# Shaping a helical minibinder for a Bacillota transcriptional repressor

The binder covered a largely helical patch of its target, a transcriptional repressor from Bacillota, where aromatic and aliphatic side chains lay among acidic and other polar ones. All structures and binding outcomes here were computed, not measured.

Target sequence: MRRIDNKEIFSKHGIKNTKQRNVILDILKKTDSPITAEEIFIRSQDSNVNMNFSTVYRILNTFVLKDIAIKTSIGEDDKNLYELNMEEHSHYLICLSCKKMIKIGHCPLEEYESQIQRNTKFHIIGHKLEIHGYCPECIEEDMYENKN

Starting binder, 90 residues: MDEEREELKREIRRLLKEAKRILKKLRRKEGKSSDSDSKEEVRFLKRVLKRFKKEAKEALKDPAPIQELKAFIRFLKLIIERMRKELKKQ

The predicted pose of the binder on its target:
């Protein structure tokens, strides 16, 4: 999706091509990790296009509904992170202590999904995978506390 | 029924007031600085906050989704933190 022209992306996903949607899509294309709506809003202020915070939020929700973007929710305050849907089905390790997120670059479920599709005849369109644990920094701190 | 919404609105008002106070301090310090990068950052933060403040005030008058109010709070905290960092540089 990153190399595809914005006009083609909007047409393929059934949404109107607008200047505001182009600004948001370009920001998502330039970002190599998930990003909050708040940071997207700040970055959008560098453009010539007038952009309200609520507009950014609504466009991102539309992009998620239309499978242009993927939303990941973390924490108790409903903090949402957004990234392009790269069709590689990106997956994350989440540290339960410091809330650090690490992207898993290769989909570990592709072969398993093929097996499920053959066995059930489902047309599988995707999945979500979050792996929870503790990052090395948090484990090292905990190990010092419990070393006795 | 709407206790969570009213609490979020109170927090937004509190954070707007805090942001205004910090921006005032930052503008006073910027007037003493010759650093052009610092002056540009303060102008940017002032512009962003002014635009957001107008929108936030409208949301306080109208029914807004709980998630949108929470997002406003997250943004205000982010802007306040950036202004505090800029203030600490001197």
């Amino acid at each position: 999706m990153r190399r595809i022209d914005n006009k083609e992306i909007f047409s393929k996903h059934g949404i109107k091509n607008t200047k505001q949607r182009n600004v948001i899509l370009d920001i998502l294309k330039k970002t190599d990790s998930p990003i909050t709506a708040e940071e997207i809003f700040i970055r959008s202020q560098d453009s010539n296009v007038n952009m309200n915070f609520s507009t950014v939020y609504r466009i991102l929700n539309t992009f998620v509904l239309k499978d242009i973007a993927i939303k990941t929710s973390i924490g108790e305050d409903d903090k949402n992170l957004y990234e392009l849907n790269m069709e590689e089905h990106s997956h994350y390790l989440i540290c339960l202590s410091c809330k650090k997120m690490i992207k898993i670059g290769h989909c570990p479920l592709e072969e398993y999904e093929s097996q499920i599709q053959r066995n059930t005849k489902f047309h599988i369109i995707g999945h979500k995978l979050e792996i929870h644990g503790y990052c090395p920094e948090c484990i090292e701190e905990d190990m010092y506390e419990n070393k006795n | 029924m709407d206790e969570e919404r009213e609490e979020l609105k109170r927090e937004i008002r509190r954070l707007l007031k805090e942001a205004k106070r910090i921006l005032k301090k930052l503008r006073r310090k910027e007037g003493k600085s010759s650093d052009s990068d610092s002056k540009e950052e303060v102008r940017f933060l002032k512009r962003v906050l002014k635009r957001f403040k107008k929108e936030a005030k409208e949301a306080l008058k109208d029914p807004a989704p709980i998630q949108e109010l929470k997002a406003f709070i997250r943004f205000l905290k982010l802007i306040i933190e950036r202004m505090r960092k800029e203030l600490k540089k001197q």

The binder's second helix ran across target Phe41, Ile42, Gln45 and Asn52 to Ser54. Its third helix shared that hydrophobic surface and reached target Glu38, Tyr57, Asp77 and Asp78. Each mutant was made from the best binder so far, called the current lead.

## The central patch and its rim

With F75Y, in helix 3, predicted engagement with the target faded sharply. Binder Phe75 had rested against target Glu38, Phe41, Ile42 and Phe53, and the mutant could not be placed reliably. The added hydroxyl may have lacked room there.

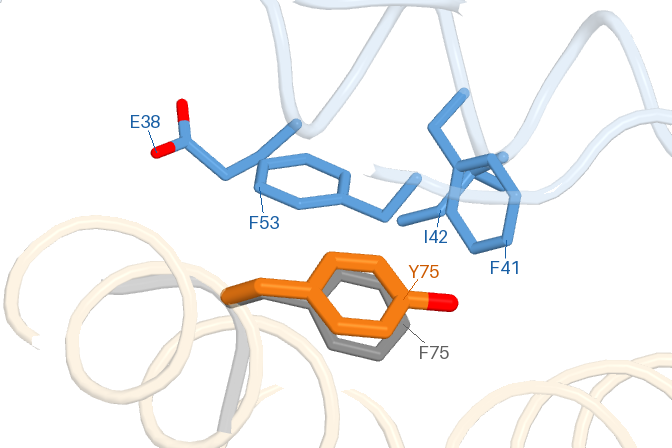
F75Y beside target Glu38, Phe41, Ile42 and Phe53, with the old side chain gray, the new one orange and target residues blue. These views use one predicted model apiece and draw its polar contacts as dashes; the description keeps to bonds found in a majority of the models.

Judged against the current lead, the modelled hold of F44R, in helix 2, was neither firmer nor looser. Packing against target Ile42 and Gln45 gave way to a salt bridge with target Asp46, while binder Arg82 gained one with target Glu39. The trade apparently broke even, and Phe44 stayed.

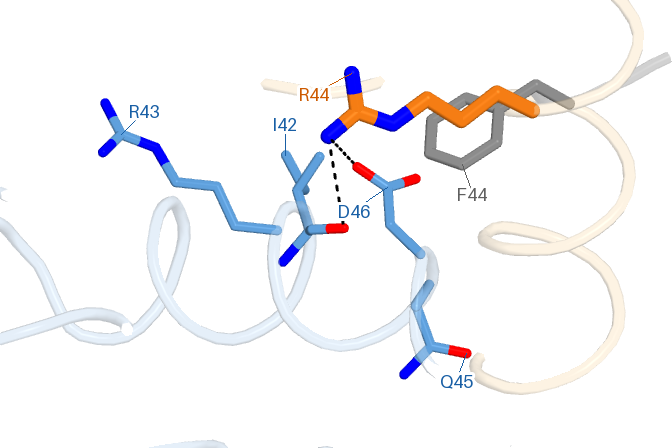
F44R with target Ile42, Arg43, Gln45 and Asp46.

Making E55L and L78K together left the current lead the far better predicted binder, and no dependable pose emerged. In helix 2, Glu55 had hydrogen-bonded to the backbone of target Phe53 and Ser54 and to the serine's side chain, which leucine cannot do. In helix 3, Leu78 had lain against target Glu38 and Ile42. Either loss could have been responsible.

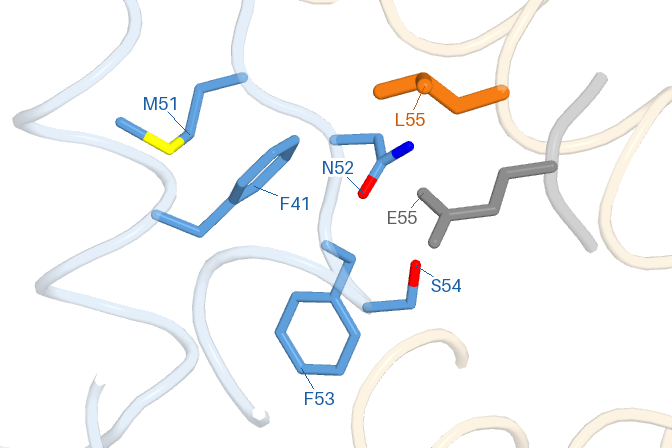
E55L near target Asn52, Phe53 and Ser54.

For E40R with F75G, expected binding was far stronger than the current lead's, and both mutations were carried forward. Binder position 40, in helix 2, made no lasting target contact before or after. Gly75 only grazed target Glu38, while binder Arg47 gained a hydrogen bond to the backbone of target Gln45. Removing the ring perhaps let the helices settle better, though a more positive charge could also have suited this acidic surface.

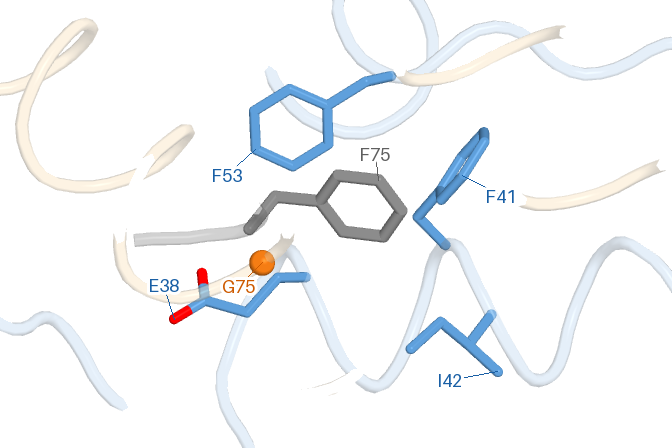
F75G with target Glu38, Phe41, Ile42 and Phe53.

With F52I, in helix 2, predicted engagement intensified, and this mutant became the current lead. Isoleucine met target Phe41 and Phe53 as phenylalanine had. Binder Arg51 added packing against target Phe41 and a hydrogen bond to target Asn50, while binder Arg74 lost touch with target Lys79 but bonded to target Tyr57. The more compact hydrophobe seemed to improve its neighbors' fit.

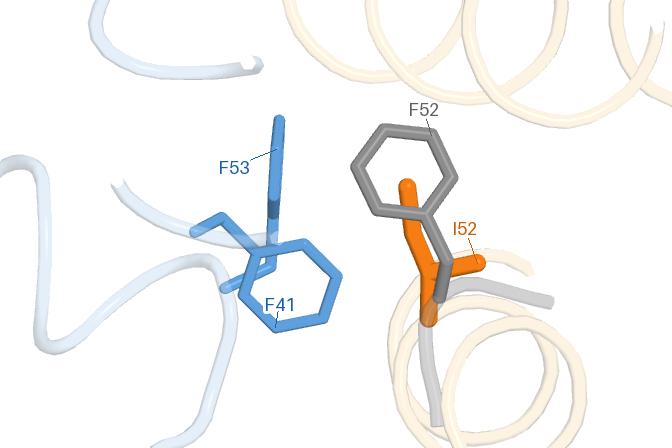
F52I with target Phe41 and Phe53.

## Helix 3 and the acidic edge

Compared with the current lead, R74N had a looser modelled hold. Binder Arg74 had formed a salt bridge with target Glu38 and hydrogen bonds to target Tyr57 and the backbone of target Asp77. Asparagine merely leaned on Glu38, presumably lacking the reach and charge for the rest.

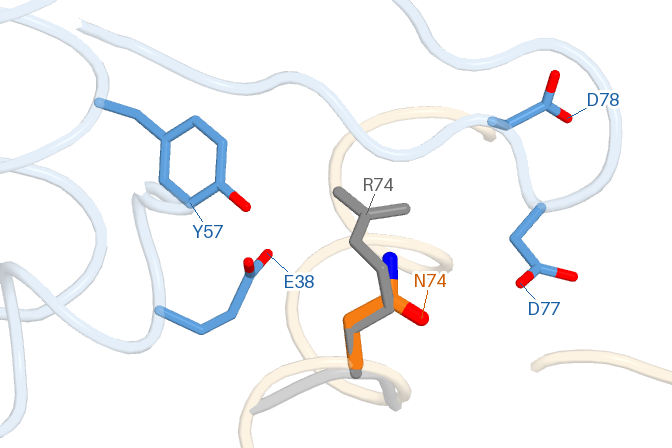
R74N among target Glu38, Tyr57, Asp77 and Asp78.

Combining R74A and L78V left the current lead the better predicted binder by a wide margin. Alanine gave up the same polar bonds, and valine kept target Glu38 and Ile42 but no longer reached target Glu39. Both shortenings may have contributed.

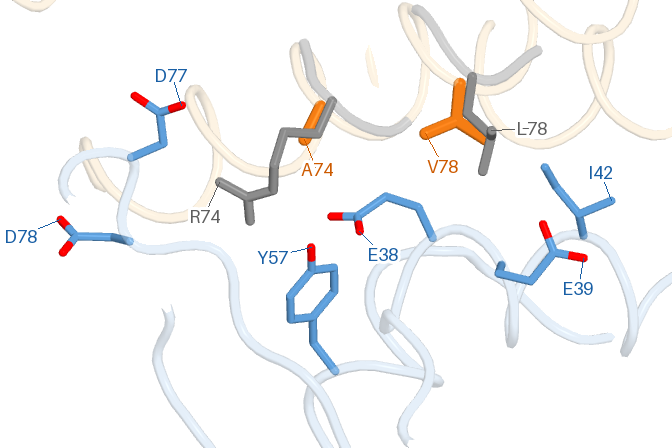
R74A and L78V with target Glu38, Glu39, Ile42, Tyr57 and Asp77.

For Q67K, expected binding was on par with the current lead's, so it was not kept. Neither side chain held a steady contact with the target, which probably explained why the extra charge bought nothing. Binder Arg74 regained its contact with target Lys79 without evident benefit.

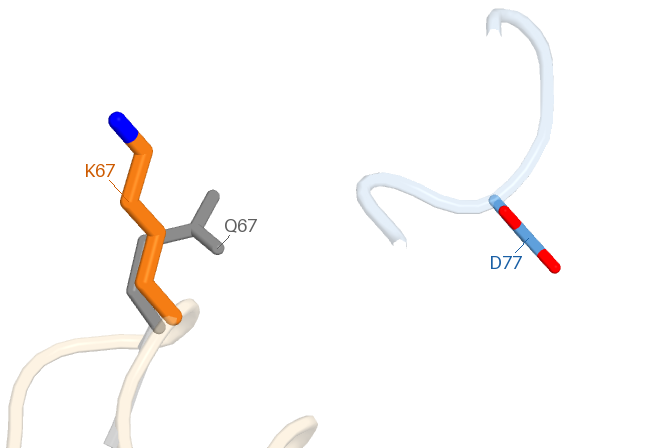
Q67K with target Asp77.

## Around the target's aromatic side chains

With G75L, predicted engagement faded. Leucine reached target Glu38, Phe41, Ile42 and Phe53, where glycine had only brushed Glu38 and Phe53. However, binder Ile52 lost target Phe53, and binder Leu78 lost target Glu39. The new side chain seemed to act as a wedge, gaining its own contacts at its neighbors' expense.

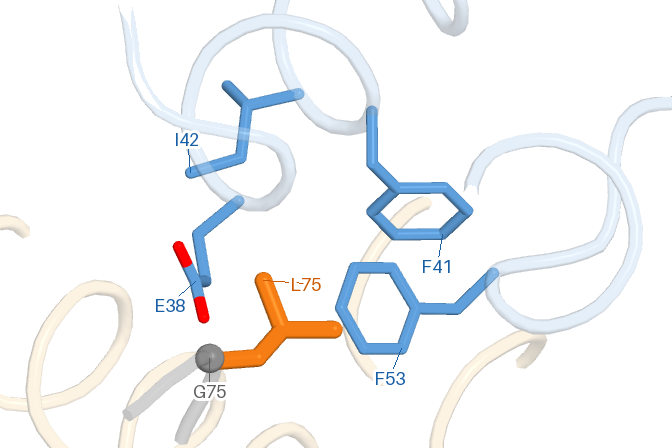
G75L with target Glu38, Phe41, Ile42 and Phe53.

Set against the current lead, V48F with F72Y had a far looser modelled hold, with no trustworthy placement on the target. Binder Val48, in helix 2, had touched target Phe41 and Gln45, and binder Phe72, in helix 3, had touched target Phe53. Crowding from the new ring or burial of the new hydroxyl could each have been the cause.

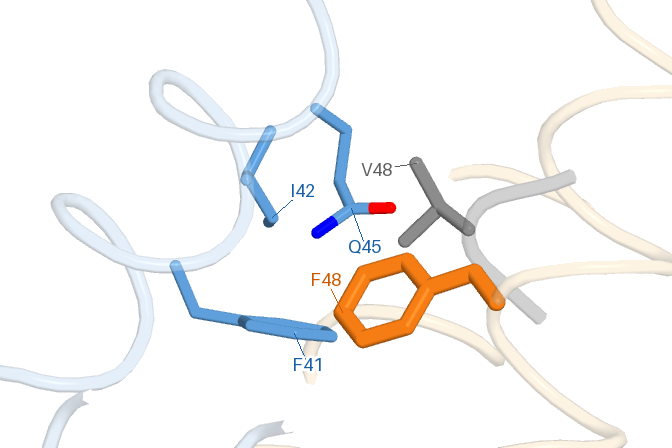
V48F with target Phe41, Ile42 and Gln45.

Introducing E55R alone left the current lead much the better predicted binder, and the mutant found no convincing pose. The glutamate had accepted hydrogen bonds from target Phe53 and Ser54 at the start of a helix, where exposed backbone amides favor a negative partner. Arginine, like the leucine tried earlier, offered no side-chain acceptor, which likely cost the binder an anchor.

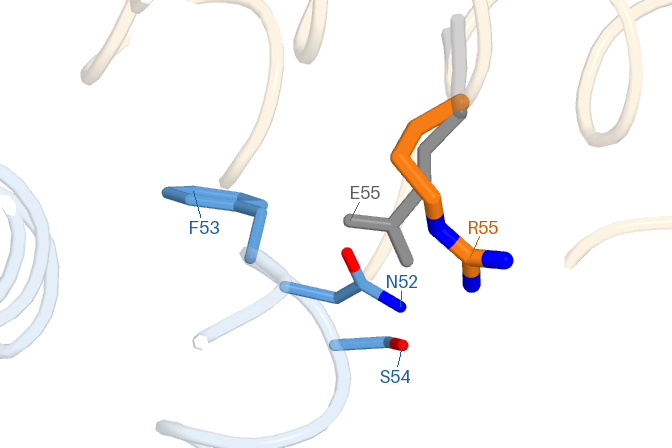
E55R laid onto the earlier design's pose, with target Asn52, Phe53 and Ser54.

For V48A with I52R, expected binding was far weaker than the current lead's, and the complex could not be modelled with confidence. The two original side chains had together covered target Phe41, Gln45 and Phe53. Shrinking one and putting a charge on the other plausibly undid that packing, though their effects were not separated.

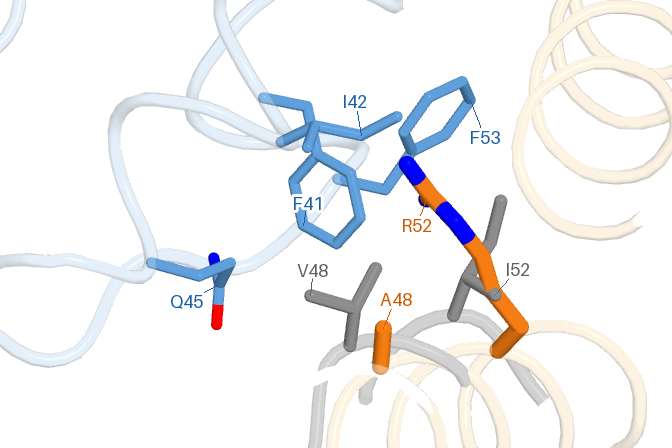
I52R and V48A laid onto the earlier design's pose, with target Phe41, Ile42, Gln45 and Phe53.

With A71R, in helix 3, predicted engagement grew stronger, and this mutant became the current lead. Arginine lay against target Phe53 and Tyr57 just as alanine had, and binder Arg74 lost its hydrogen bond to that tyrosine, so the contacts did not explain the gain. A longer side chain may have covered the rings more fully, or its charge may have suited the nearby acids.

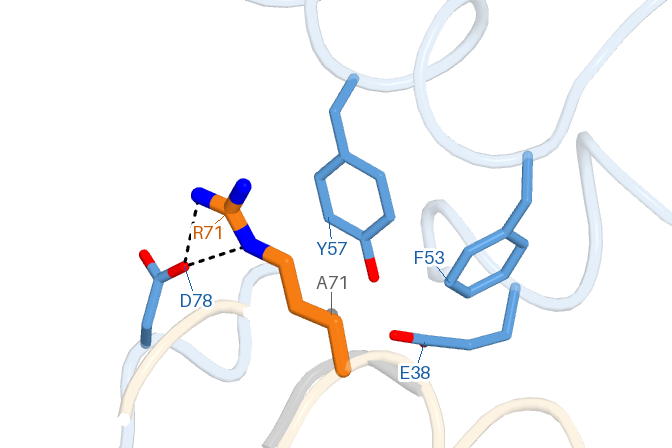
A71R with target Glu38, Phe53, Tyr57 and Asp78.

## Helix 2 and the adjoining core

Judged against the current lead, F44N with I52L had a looser modelled hold. Binder Phe44 had spread over target Ile42, Gln45 and Asp46, whereas asparagine only hydrogen-bonded to Asp46. Leucine retained target Phe41 and Phe53. Lost coverage at binder position 44 was a plausible cause, but leucine's different shape could not be excluded.

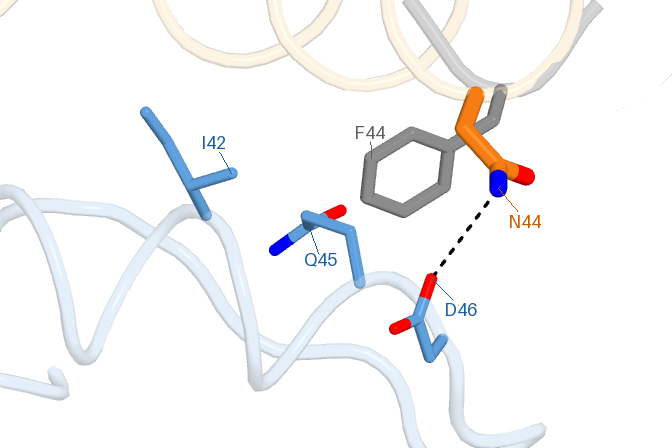
F44N with target Ile42, Gln45 and Asp46.

Making I52T left the current lead the far better predicted binder. Threonine scarcely reached target Phe41 and lost target Phe53, while binder Arg51 also came away from Phe41. Although branched like isoleucine, threonine was apparently too short and polar for these rings.

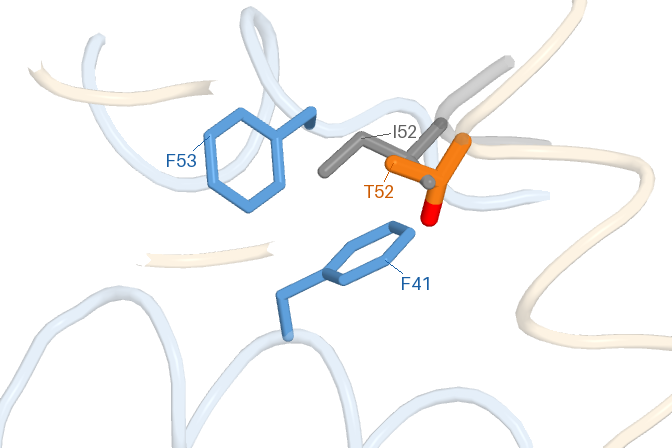
I52T with target Phe41 and Phe53.

For R51N, expected binding matched the current lead's, and Arg51 stayed. Asparagine preserved both the packing against target Phe41 and Gln45 and the hydrogen bond to Gln45, suggesting that the charge was dispensable. Binder Glu55 stopped packing against target Phe53 at no apparent cost.

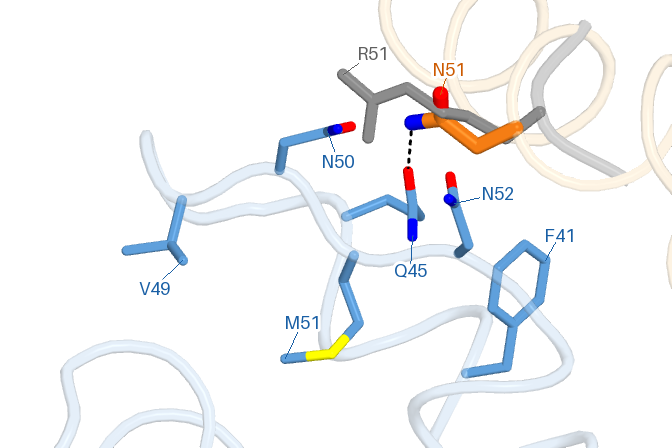
R51N with target Phe41, Gln45 and Val49 to Asn52.

With R27A and R51N together, predicted engagement remained steady, and neither was carried forward. Binder position 27, in helix 1, had no lasting target contact either way, and Asn51 behaved as before. Binder Glu55 lost packing against target Asn52 and Phe53 but kept its hydrogen bonds, which were probably its main contribution.

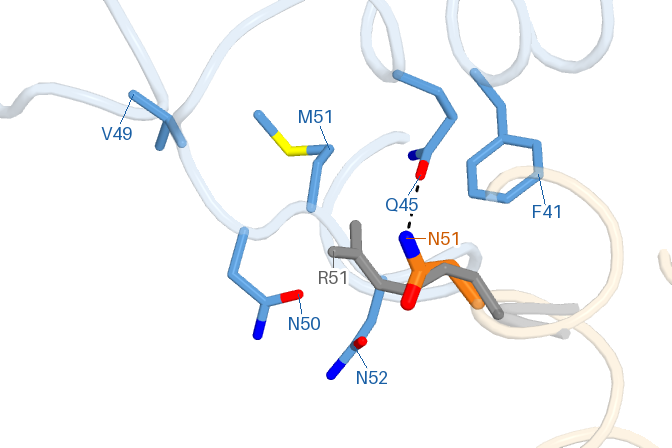
R51N beside target Phe41, Gln45 and Val49 to Asn52.

Compared with the current lead, G75Y had a far looser modelled hold and no credible bound pose. Glycine had only skimmed target Glu38 and Phe53. Tyrosine's poor showing in two backgrounds, together with the milder setback from leucine, suggested that bulk here obstructed the fit.

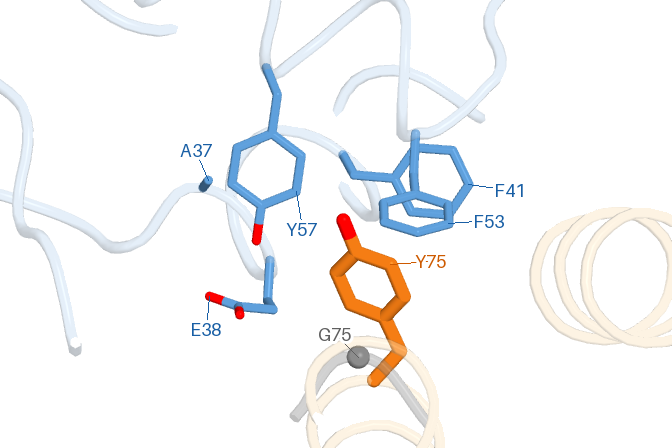
G75Y with target Ala37, Glu38, Phe41, Phe53 and Tyr57.

## The whole interface

The best design carried E40R, F52I, A71R and F75G. It had a confidently modelled interface and was predicted to bind far better than the starting binder.

Final sequence: MDEEREELKREIRRLLKEAKRILKKLRRKEGKSSDSDSKREVRFLKRVLKRIKKEAKEALKDPAPIQELKRFIRGLKLIIERMRKELKKQ

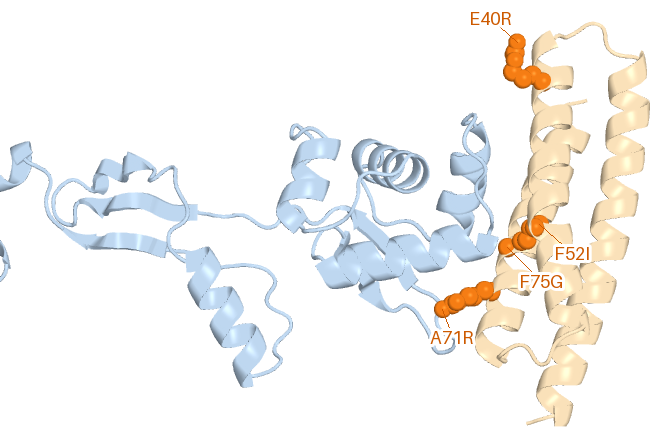
The final complex, with the target pale blue, the binder pale orange and side chains that differ from the start as orange spheres.

The predictions favored a binder with a compact hydrophobe, isoleucine, at position 52 against target Phe41 and Phe53, and glutamate at 55 to accept hydrogen bonds from target Phe53 and Ser54. On helix 3, they favored arginine at 71 over target Phe53 and Tyr57, arginine at 74 to pair with target Glu38, and glycine at 75. Binder Phe44, Val48, Phe72 and Leu78 supplied the surrounding packing, although the last three were changed only in double mutants. Binder positions 44, 51 and 67 tolerated arginine, asparagine and lysine respectively. The changes to avoid in the binder, by these predictions, were bulk at 75, a polar or charged residue at 52, loss of the acid at 55 and a short, neutral side chain at 74.